# Antibody variants against a Streptomyces AcrR family transcriptional regulator

The target is an AcrR family transcriptional regulator from Streptomyces.

Target sequence: MNREPRSDAVRNRQAILAAADELFARADGRTVSTDDVAAAAGVGKGTIFRAFGDRAGLLDALFERRAEGLRAEIIEAEGRNLGEGPQARVSGILRAVVRFKVANLSLVRAIEDAAGRRGSQSLFDSPPYRAVYRVLTEQIDSLPGPADRRMSSSWAAHVLLSAVRVDLLDHLLGEQMSAAELEEAVDALAQRLLPT

Starting antibody Fv, with heavy and light chains each numbered sequentially: VH: QITLKESGPTLVKPTQTLTLTCTVSGFSVTEHSVHWIRQPPGKALEWLGVIPINGHTLYNAAFMSRLTITKDNSKNQVVLTMNNMDPVDTATYYCARLRFITQAFDYWGQGTLVTVSS VL: DIQMTQSPSSLSASVGDRVTITCKASQDIHNDLAWYQQKPGKAPKLLIYDASKRETGVPDRFSGSGYGTDFTFTISSLQPEDIATYFCQQGSGLSVTFGQGTKLEIK

Backbone model:
């Protein structure tokens, strides 16, 4: 053996992830292909397949790296709204999601497209969706509400997340809305949807 | 070859402050967050808190008045400080990495038993 | 906080038996549930994530199922090395809670 296969495989994986991360960061809304990643990393497509299995595996690895940033933003937003009502905390979370998706447009589009192709599990059962959904339902559950359950926290969280789907955000950015205007729009939506 | 290792005192007197250090190898604390979890002898695991990559900590409400988590990016370390220790705080203390997408702890330190003697 | 109620608290079974452990969440956590094995004196080891997916290197005899609030962990044919305490864990939102554990012993 010319070199230790495990050592070379680990180094190749890191190099592929770094190249892919850079490509998605600079894609500016464009689709990033597996061929693009291979070229940028200086490896063959077979090497990417061996390291990640398939495109979905590469996307999962990239999202895991970026998801720590989303988690950090959500925690910060909750800290900023400590002492304010759950409605303000819901708004803070949604604004963080908008900022994250706009900053990571090409990657999030690729992920949401891949989730749709997986069939019965769909977008709603994807780990990124569930992470945000759970935090939203916890905050919505703490709001004052009617004695019966006229609007479940589940339904409300799904409605709010539908308003921040990447395909919608991408469309609205193309209509010249700024990220800041998108954040204000979700804030206004949360105020109207959730009881005070 | 991801490892986490807890270090610090194994014996603390009541009312004293406990300081534990988690030394991380194989990933950077600037890229992944580290959680603290404890386990009293024969009892369930208790999540204590997390310091995310941006430094804005989140604590279990039951402990937040006594608990501080900080990190040193240059040493790749995360530090737990818990004030006003009591014998009920006797436990094995772990640091661990949470995989965000799966919400599961994929790597744990070996743990360190801290005894708080009355 | 989301409470995780695990049952039974202890269980004794023979080699080759099918073992089933349950966890119930106090509210809907979809499939955000993990199962751990903790052998005496050791840190927990992740077995199952997303309620039903085996972590790499985990034998096929370990499986999980459930969605929403009711979750099941199964060892299809108990082996001597499976003596351990088993925990469920939810990761809903940003905080984490664990079940109280099930201590599994071989008869």
């Amino acid at each position: 053996m010319n070199r230790e296969p495990r050592s070379d495989a680990v180094r190749n994986r890191q190099a592929i992830l770094a190249a892919a991360d850079e490509l998605f960061a600079r894609a500016d809304g464009r689709t990033v292909s597996t061929d693009d990643v291979a070229a940028a990393a200086g490896v063959g497509k077979g090497t990417i397949f061996r390291a990640f299995g398939d495109r979905a595996g590469l996307l999962d690895a990239l999202f895991e790296r970026r998801a720590e940033g989303l988690r950090a933003e959500i925690i910060e937003a909750e800290g900023r709204n400590l002492g304010e009502g759950p409605q303000a905390r819901v708004s803070g979370i949604l604004r963080a999601v908008v900022r994250f998706k706009v900053a990571n447009l090409s990657l999030v589009r690729a992920i949401e497209d891949a989730a749709g192709r997986r069939g019965s599990q769909s977008l709603f059962d994807s780990p990124p969706y569930r992470a945000v959904y759970r935090v939203l339902t916890e905050q919505i559950d703490s709001l004052p509400g009617p004695a019966d359950r006229r609007m479940s926290s589940s339904w409300a969280a799904h409605v709010l997340l539908s308003a921040v789907r990447v395909d919608l955000l991408d469309h609205l950015l193309g209509e010249q809305m700024s990220a800041a205007e998108l954040e204000e729009a979700v804030d206004a939506l949360a105020q109207r949807l959730l009881p005070t | 070859q991801i490892t986490l290792k807890e270090s610090g005192p194994t014996l603390v007197k009541p009312t004293q402050t406990l300081t534990l250090t988690c030394t991380v190898s194989g990933f950077s604390v600037t890229e992944h967050s580290v959680h603290w979890i404890r386990q009293p002898p024969g009892k369930a695991l208790e999540w204590l808190g997390v310091i995310p990559i941006n430094g804005h900590t989140l604590y279990n409400a039951a402990f937040m008045s006594r608990l501080t988590i900080t990190k040193d990016n240059s040493k790749n370390q995360v530090v737990l400080t818990m004030n006003n220790m009591d014998p009920v705080d006797t436990a094995t203390y772990y640091c661990a990495r949470l995989r965000f997408i799966t919400q599961a702890f994929d790597y744990w330190g070996q743990g360190t038993l801290v005894t708080v003697s009355s | 906080d989301i409470q995780m109620t695990q049952s039974p608290s202890s269980l004794s079974a023979s080699v080759g038996d099918r073992v089933t452990i349950t966890c119930k969440a106090s509210q809907d956590i979809h499939n955000d549930l993990a199962w751990y094995q903790q052998k005496p004196g050791k840190a927990p080891k992740l077995l199952i994530y997303d309620a039903s997916k085996r972590e790499t290197g985990v034998p096929d005899r370990f499986s999980g199922s459930g969605y929403g609030t009711d979750f099941t962990f199964t060892i299809s044919s108990l082996q001597p090395e499976d003596i351990a305490t088993y925990f469920c864990q939810q990761g809903s939102g940003l905080s984490v809670t664990f079940g109280q554990g099930t201590k599994l012993e071989i008869k």

Every structure and binding effect described here comes from computational prediction, and none has been measured.

## Heavy positions 58 and 101

The heavy Leu58→Lys variant, in CDR-H2, shows poorer predicted binding than the starting design. The swap replaces a hydrophobic side chain with a long, positively charged one. Neither design settles into a reliable position on the target, so contacts cannot explain the difference. The starting design remains the incumbent, the best design so far.

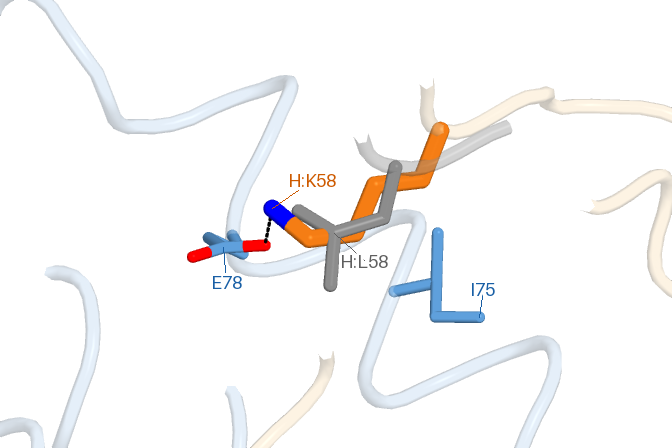
Heavy Leu58→Lys is shown with target Ile75 and Glu78, with the old side chain gray, the new one orange and target residues blue. Here and below, any dashes link polar atoms that lie close in one sampled model; the discussion ignores those that don't recur across predictions.

Relative to the incumbent, heavy Ile101→Leu in CDR-H3 makes the antibody a better predicted binder. The model now places it on the target with confidence. Heavy Leu101 rests against target Asp60, Phe63, Glu64, Pro127 and Pro128, and makes a backbone hydrogen bond to Glu64. Leucine and isoleucine are equal in size and both hydrophobic, so the likely difference is shape: branching farther from the backbone may fit better between these helical stretches. This variant becomes the incumbent.

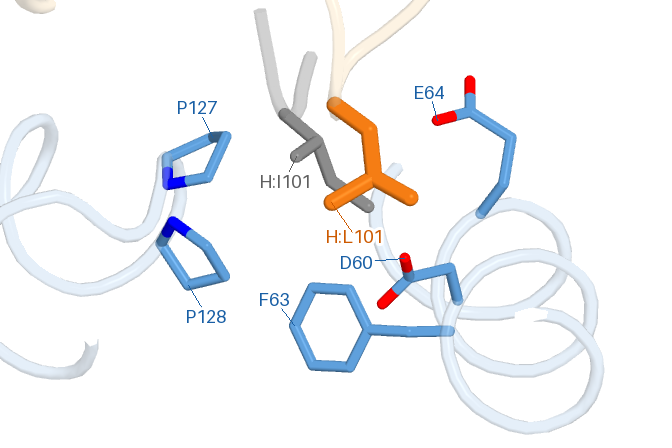
Heavy Ile101→Leu is shown among target Asp60, Phe63, Glu64, Pro127 and Pro128.

Per the model, heavy Leu58→Ile probably impairs recognition of the target severely. In the incumbent, heavy Leu58 makes a hydrophobic contact with target Ile75, whereas the variant has no dependable binding arrangement. Isoleucine keeps the nonpolar character and lysine does not, yet both fall short, which suggests that leucine's particular shape matters. Heavy Leu58 stays.

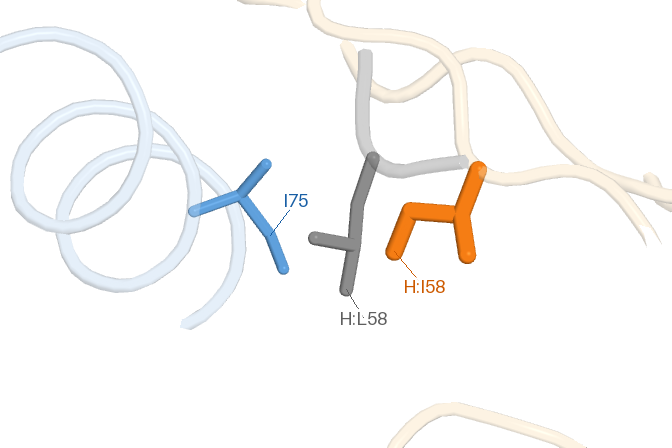
Heavy Leu58→Ile is shown beside target Ile75.

The heavy Leu101→Lys variant shows much poorer predicted binding. Leucine's seat against target Phe63, Pro127 and Pro128 gives way to a complex the model cannot place reliably. Target Asp60 and Glu64 might seem to invite a positive charge, but the result suggests that a nonpolar fit counts for more here. The incumbent is unchanged.

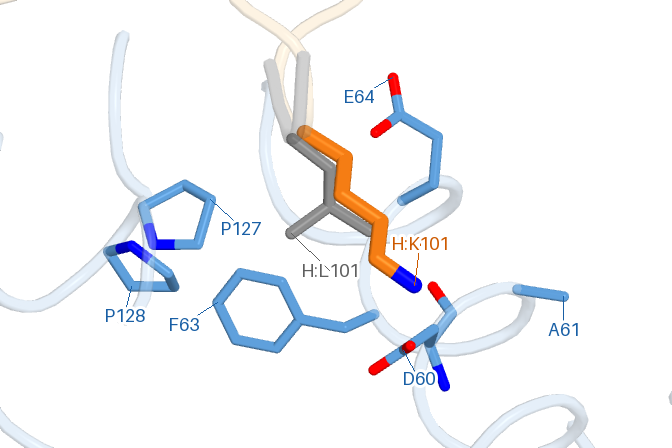
Heavy Leu101→Lys is laid onto the earlier design's pose, with target Asp60, Ala61, Phe63, Glu64, Pro127 and Pro128.

## CDR-L1, CDR-H2 and CDR-L3

Compared with the incumbent, light Asp32→Phe in CDR-L1 makes the antibody a far better predicted binder. The aspartate has no consistent contact with the target. Phenylalanine lies against target Arg130 and Arg134, and nearby light His30 gains a contact with target Tyr133. Although an acid looks like the natural partner for arginine, that residue also offers a flat guanidinium group and a hydrocarbon stem, and an aromatic ring plausibly makes use of those surfaces. The swap joins heavy Leu101 in the new incumbent.

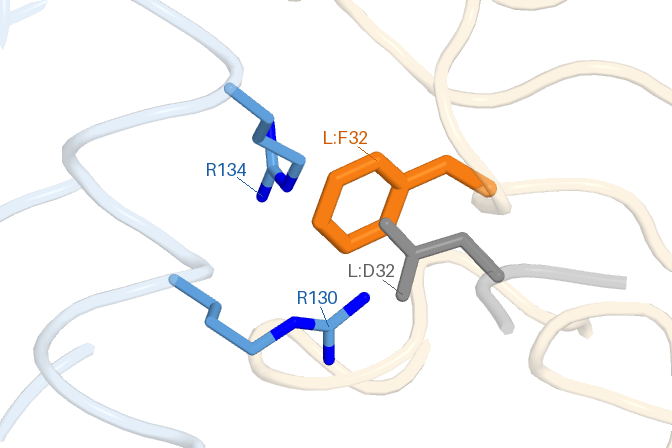
Light Asp32→Phe is shown with target Arg130 and Arg134.

According to the model, heavy Pro52→Ile in CDR-H2 probably weakens recognition a great deal. Proline sits against target Ala72 and Ile75; isoleucine keeps those contacts and also reaches target Arg71. The losses appear around it. Heavy Ser33 loses its backbone hydrogen bond to target Glu68, heavy Ile53 leaves target Gly69, and heavy Asn54 no longer bonds to the backbone of target Ala72. Proline's compact, rigid ring may hold the loop in the shape these neighbors need, and it is retained.

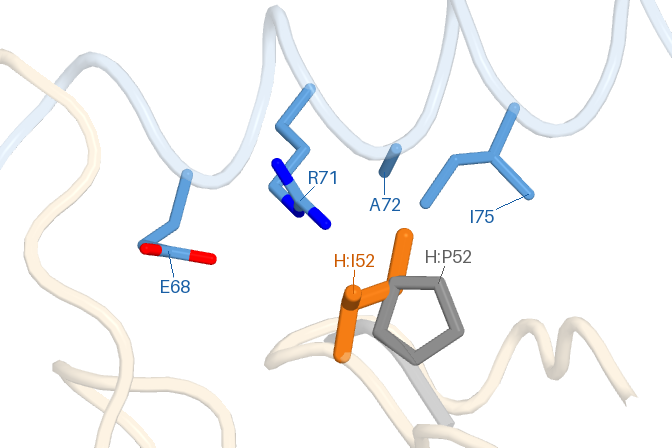
Heavy Pro52→Ile is shown with target Glu68, Arg71, Ala72 and Ile75.

The light Leu94→Lys variant, in CDR-L3, shows far poorer computed binding. Leucine nestles against target Ile74, Ile75 and Glu78, but with lysine the antibody's placement becomes uncertain. Putting a charge against the isoleucines probably costs more than any pairing with the glutamate could repay. Light Leu94 is kept.

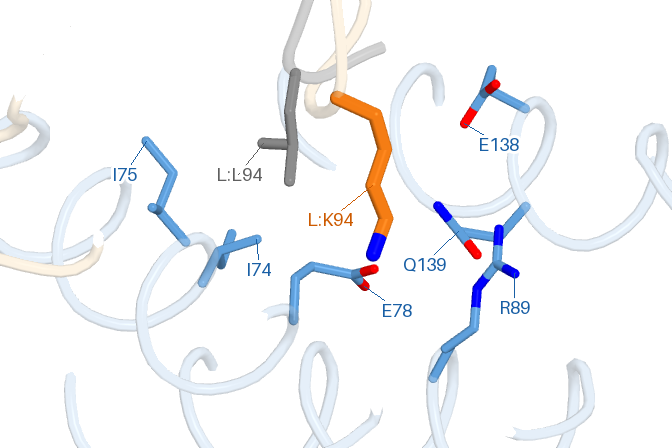
Light Leu94→Lys is laid onto the earlier design's pose, with target Ile74, Ile75, Glu78, Arg89, Glu138 and Gln139.

Against the incumbent, light Gly91→His in CDR-L3 makes the antibody a much poorer binder in the model. Glycine only grazes target Arg134, and histidine makes similarly faint contact with target Arg71 and Glu138. Elsewhere, heavy Glu31 gains a salt bridge to target Arg65, light His30 a hydrogen bond to target Asp141, and light Ser92 a contact with target Glu138.

In exchange, heavy His56 loses its hydrogen bond to target Glu76, heavy Leu98 its backbone hydrogen bond to target Arg71, and light His30 its contact with target Tyr133. Changes across both chains suggest that the added bulk shifts the whole antibody into a less favorable position. Glycine stays.

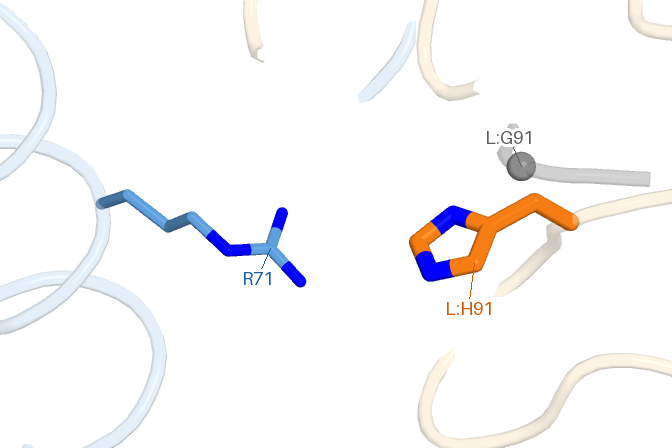
Light Gly91→His is shown beside target Arg71.

Per the model, heavy His56→Asp in CDR-H2 probably impairs recognition. Histidine leans on target Glu76 and hydrogen bonds to it, while aspartate brings a negative charge close to that acid. Heavy Asn54 also loses its hydrogen bond to target Glu76, along with its packing against target Ala72 and its bond to that residue's backbone. Repulsion likely pushes this part of the loop away. The incumbent stands.

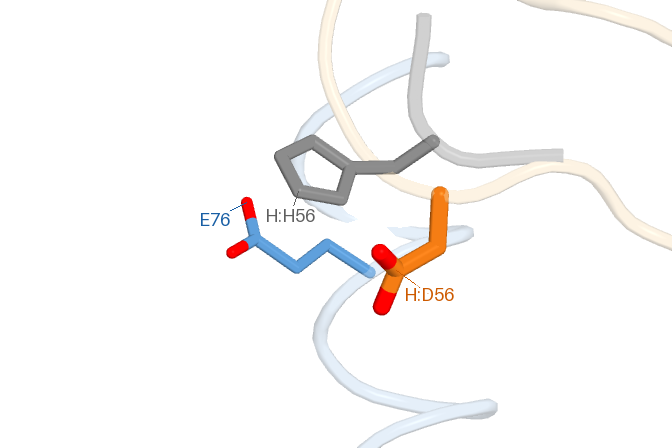
Heavy His56→Asp is shown beside target Glu76.

## CDR-H3 and CDR-L2

The heavy Leu101→Lys variant, this time made with light Phe32 present, shows far poorer predicted binding. Where leucine contacts target Asp60, Phe63, Glu64, Pro127 and Pro128, lysine again leaves no trustworthy arrangement. The added light-chain contacts apparently cannot compensate, and heavy Leu101 stays.

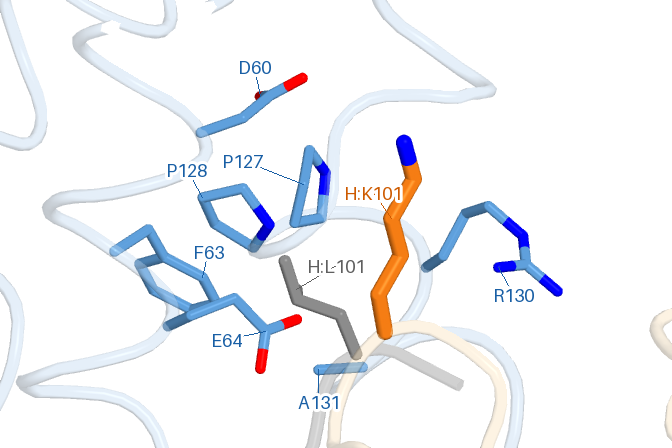
Heavy Leu101→Lys is shown with target Asp60, Phe63, Glu64, Pro127, Pro128, Arg130 and Ala131.

Relative to the incumbent, light Asp50→Tyr in CDR-L2 is predicted to make the antibody a better binder. Aspartate just brushes target Arg130, and tyrosine only skims target Pro127. Light His30 gains a contact with target Arg134, while heavy Gln103 loses a hydrogen bond to target Arg71. These small, mixed changes do not clearly explain the gain. Light Tyr50 is carried forward with heavy Leu101 and light Phe32.

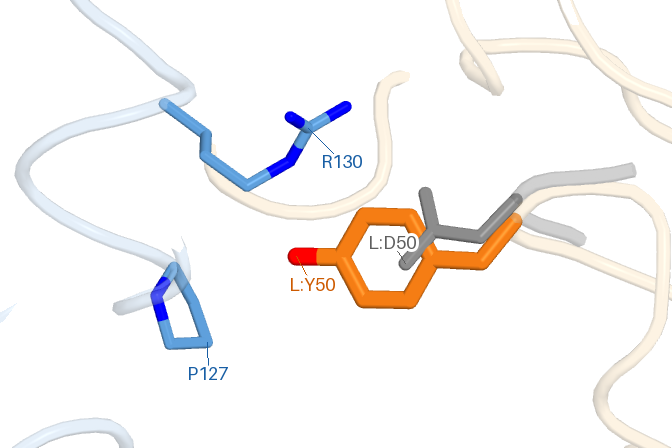
Light Asp50→Tyr is shown with target Pro127 and Arg130.

In the model, heavy Phe100→Ser in CDR-H3 probably does major damage to recognition. Phenylalanine fits among target Phe63, Ala67, Arg71 and Ala131, and makes a backbone hydrogen bond to target Glu64. With serine, no well-defined complex emerges. A small polar side chain presumably cannot fill the space that the ring occupies between the helices. The incumbent keeps heavy Phe100.

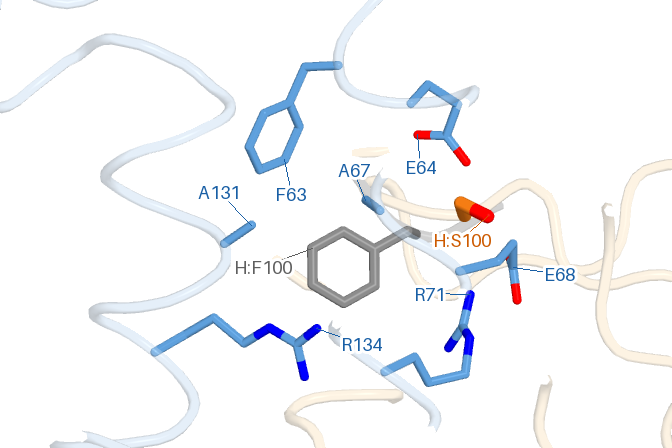
Heavy Phe100→Ser is laid onto the earlier design's pose, with target Phe63, Glu64, Ala67, Glu68, Arg71, Ala131 and Arg134.

## CDR-H1 and CDR-L3

The heavy His32→Tyr variant, in CDR-H1, shows essentially unchanged predicted binding. Histidine makes only glancing contact with target Glu68, and tyrosine lies more fully against it. The extra contact with this charged residue seems to add little, and the swap is not carried forward.

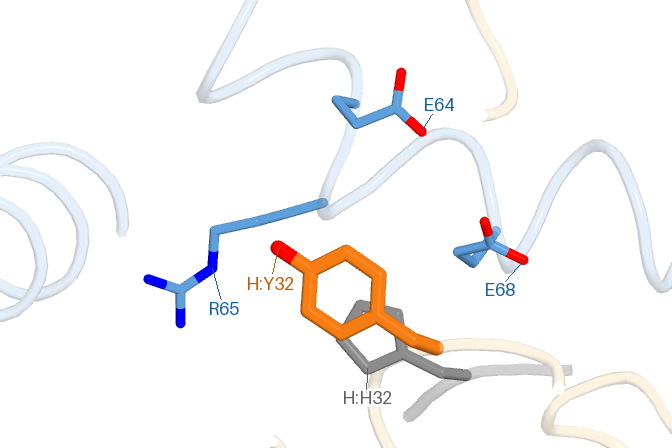
Heavy His32→Tyr is shown with target Glu64, Arg65 and Glu68.

Compared with the incumbent, light Ser92→Trp in CDR-L3 gives a roughly equivalent predicted binder. Both residues make a backbone hydrogen bond to target Arg134, and tryptophan also spreads over target Arg134, Thr137 and Glu138. However, light His30 loses its contact with target Arg134 and its hydrogen bond to target Thr137. The large ring may simply take over surface that the histidine was already using. Serine stays.

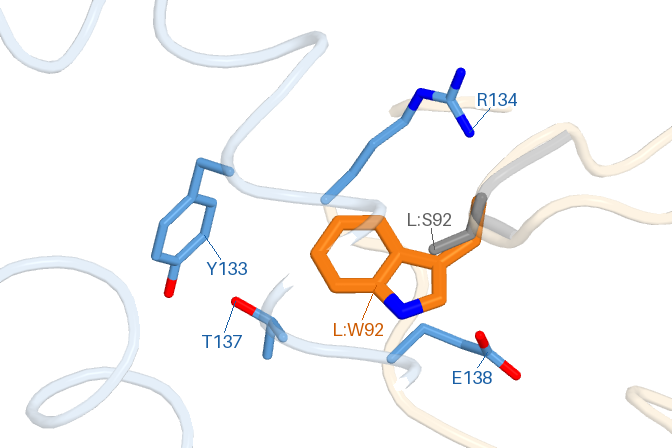
Light Ser92→Trp is shown with target Tyr133, Arg134, Thr137 and Glu138.

## The whole interface

The best design in the series is heavy Ile101→Leu + light Asp32→Phe + light Asp50→Tyr. It has a confidently modelled interface and is predicted to bind far better than the starting design.

Final sequence: VH: QITLKESGPTLVKPTQTLTLTCTVSGFSVTEHSVHWIRQPPGKALEWLGVIPINGHTLYNAAFMSRLTITKDNSKNQVVLTMNNMDPVDTATYYCARLRFLTQAFDYWGQGTLVTVSS VL: DIQMTQSPSSLSASVGDRVTITCKASQDIHNFLAWYQQKPGKAPKLLIYYASKRETGVPDRFSGSGYGTDFTFTISSLQPEDIATYFCQQGSGLSVTFGQGTKLEIK

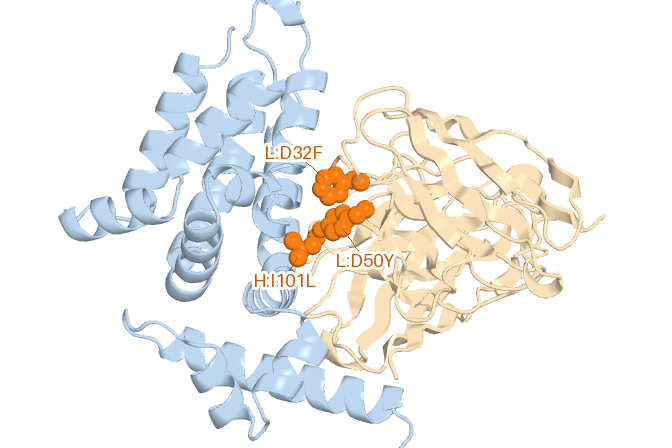
The whole final complex is shown with the target pale blue, the antibody pale orange and the side chains that differ from the start as orange spheres.

The predictions favor a hydrophobic CDR-H3 anchor, with an aromatic ring at heavy 100 and leucine at heavy 101, set around target Phe63 and backbone-bonded to target Glu64. They also favor leucines at heavy 58 and light 94 by target Ile74 and Ile75. In CDR-H2, heavy Pro52 appears to support the loop, while heavy Asn54 and His56 supply hydrogen bonds to target Glu76.

On the light chain, aromatic residues are preferred to aspartate at positions 32 and 50, with light Phe32 covering target Arg130 and Arg134. Light 91 to 93 make backbone hydrogen bonds to target Arg134, and light 91 appears best left as glycine. Heavy 32 and light 92 tolerate larger rings without clear benefit.

The predictions argue against lysine or isoleucine at heavy 58 and 101, lysine at light 94, a small polar residue at heavy 100, and an acid facing target Glu76. They also disfavor added bulk at heavy 52 or light 91, where new contacts come at the expense of existing hydrogen bonds.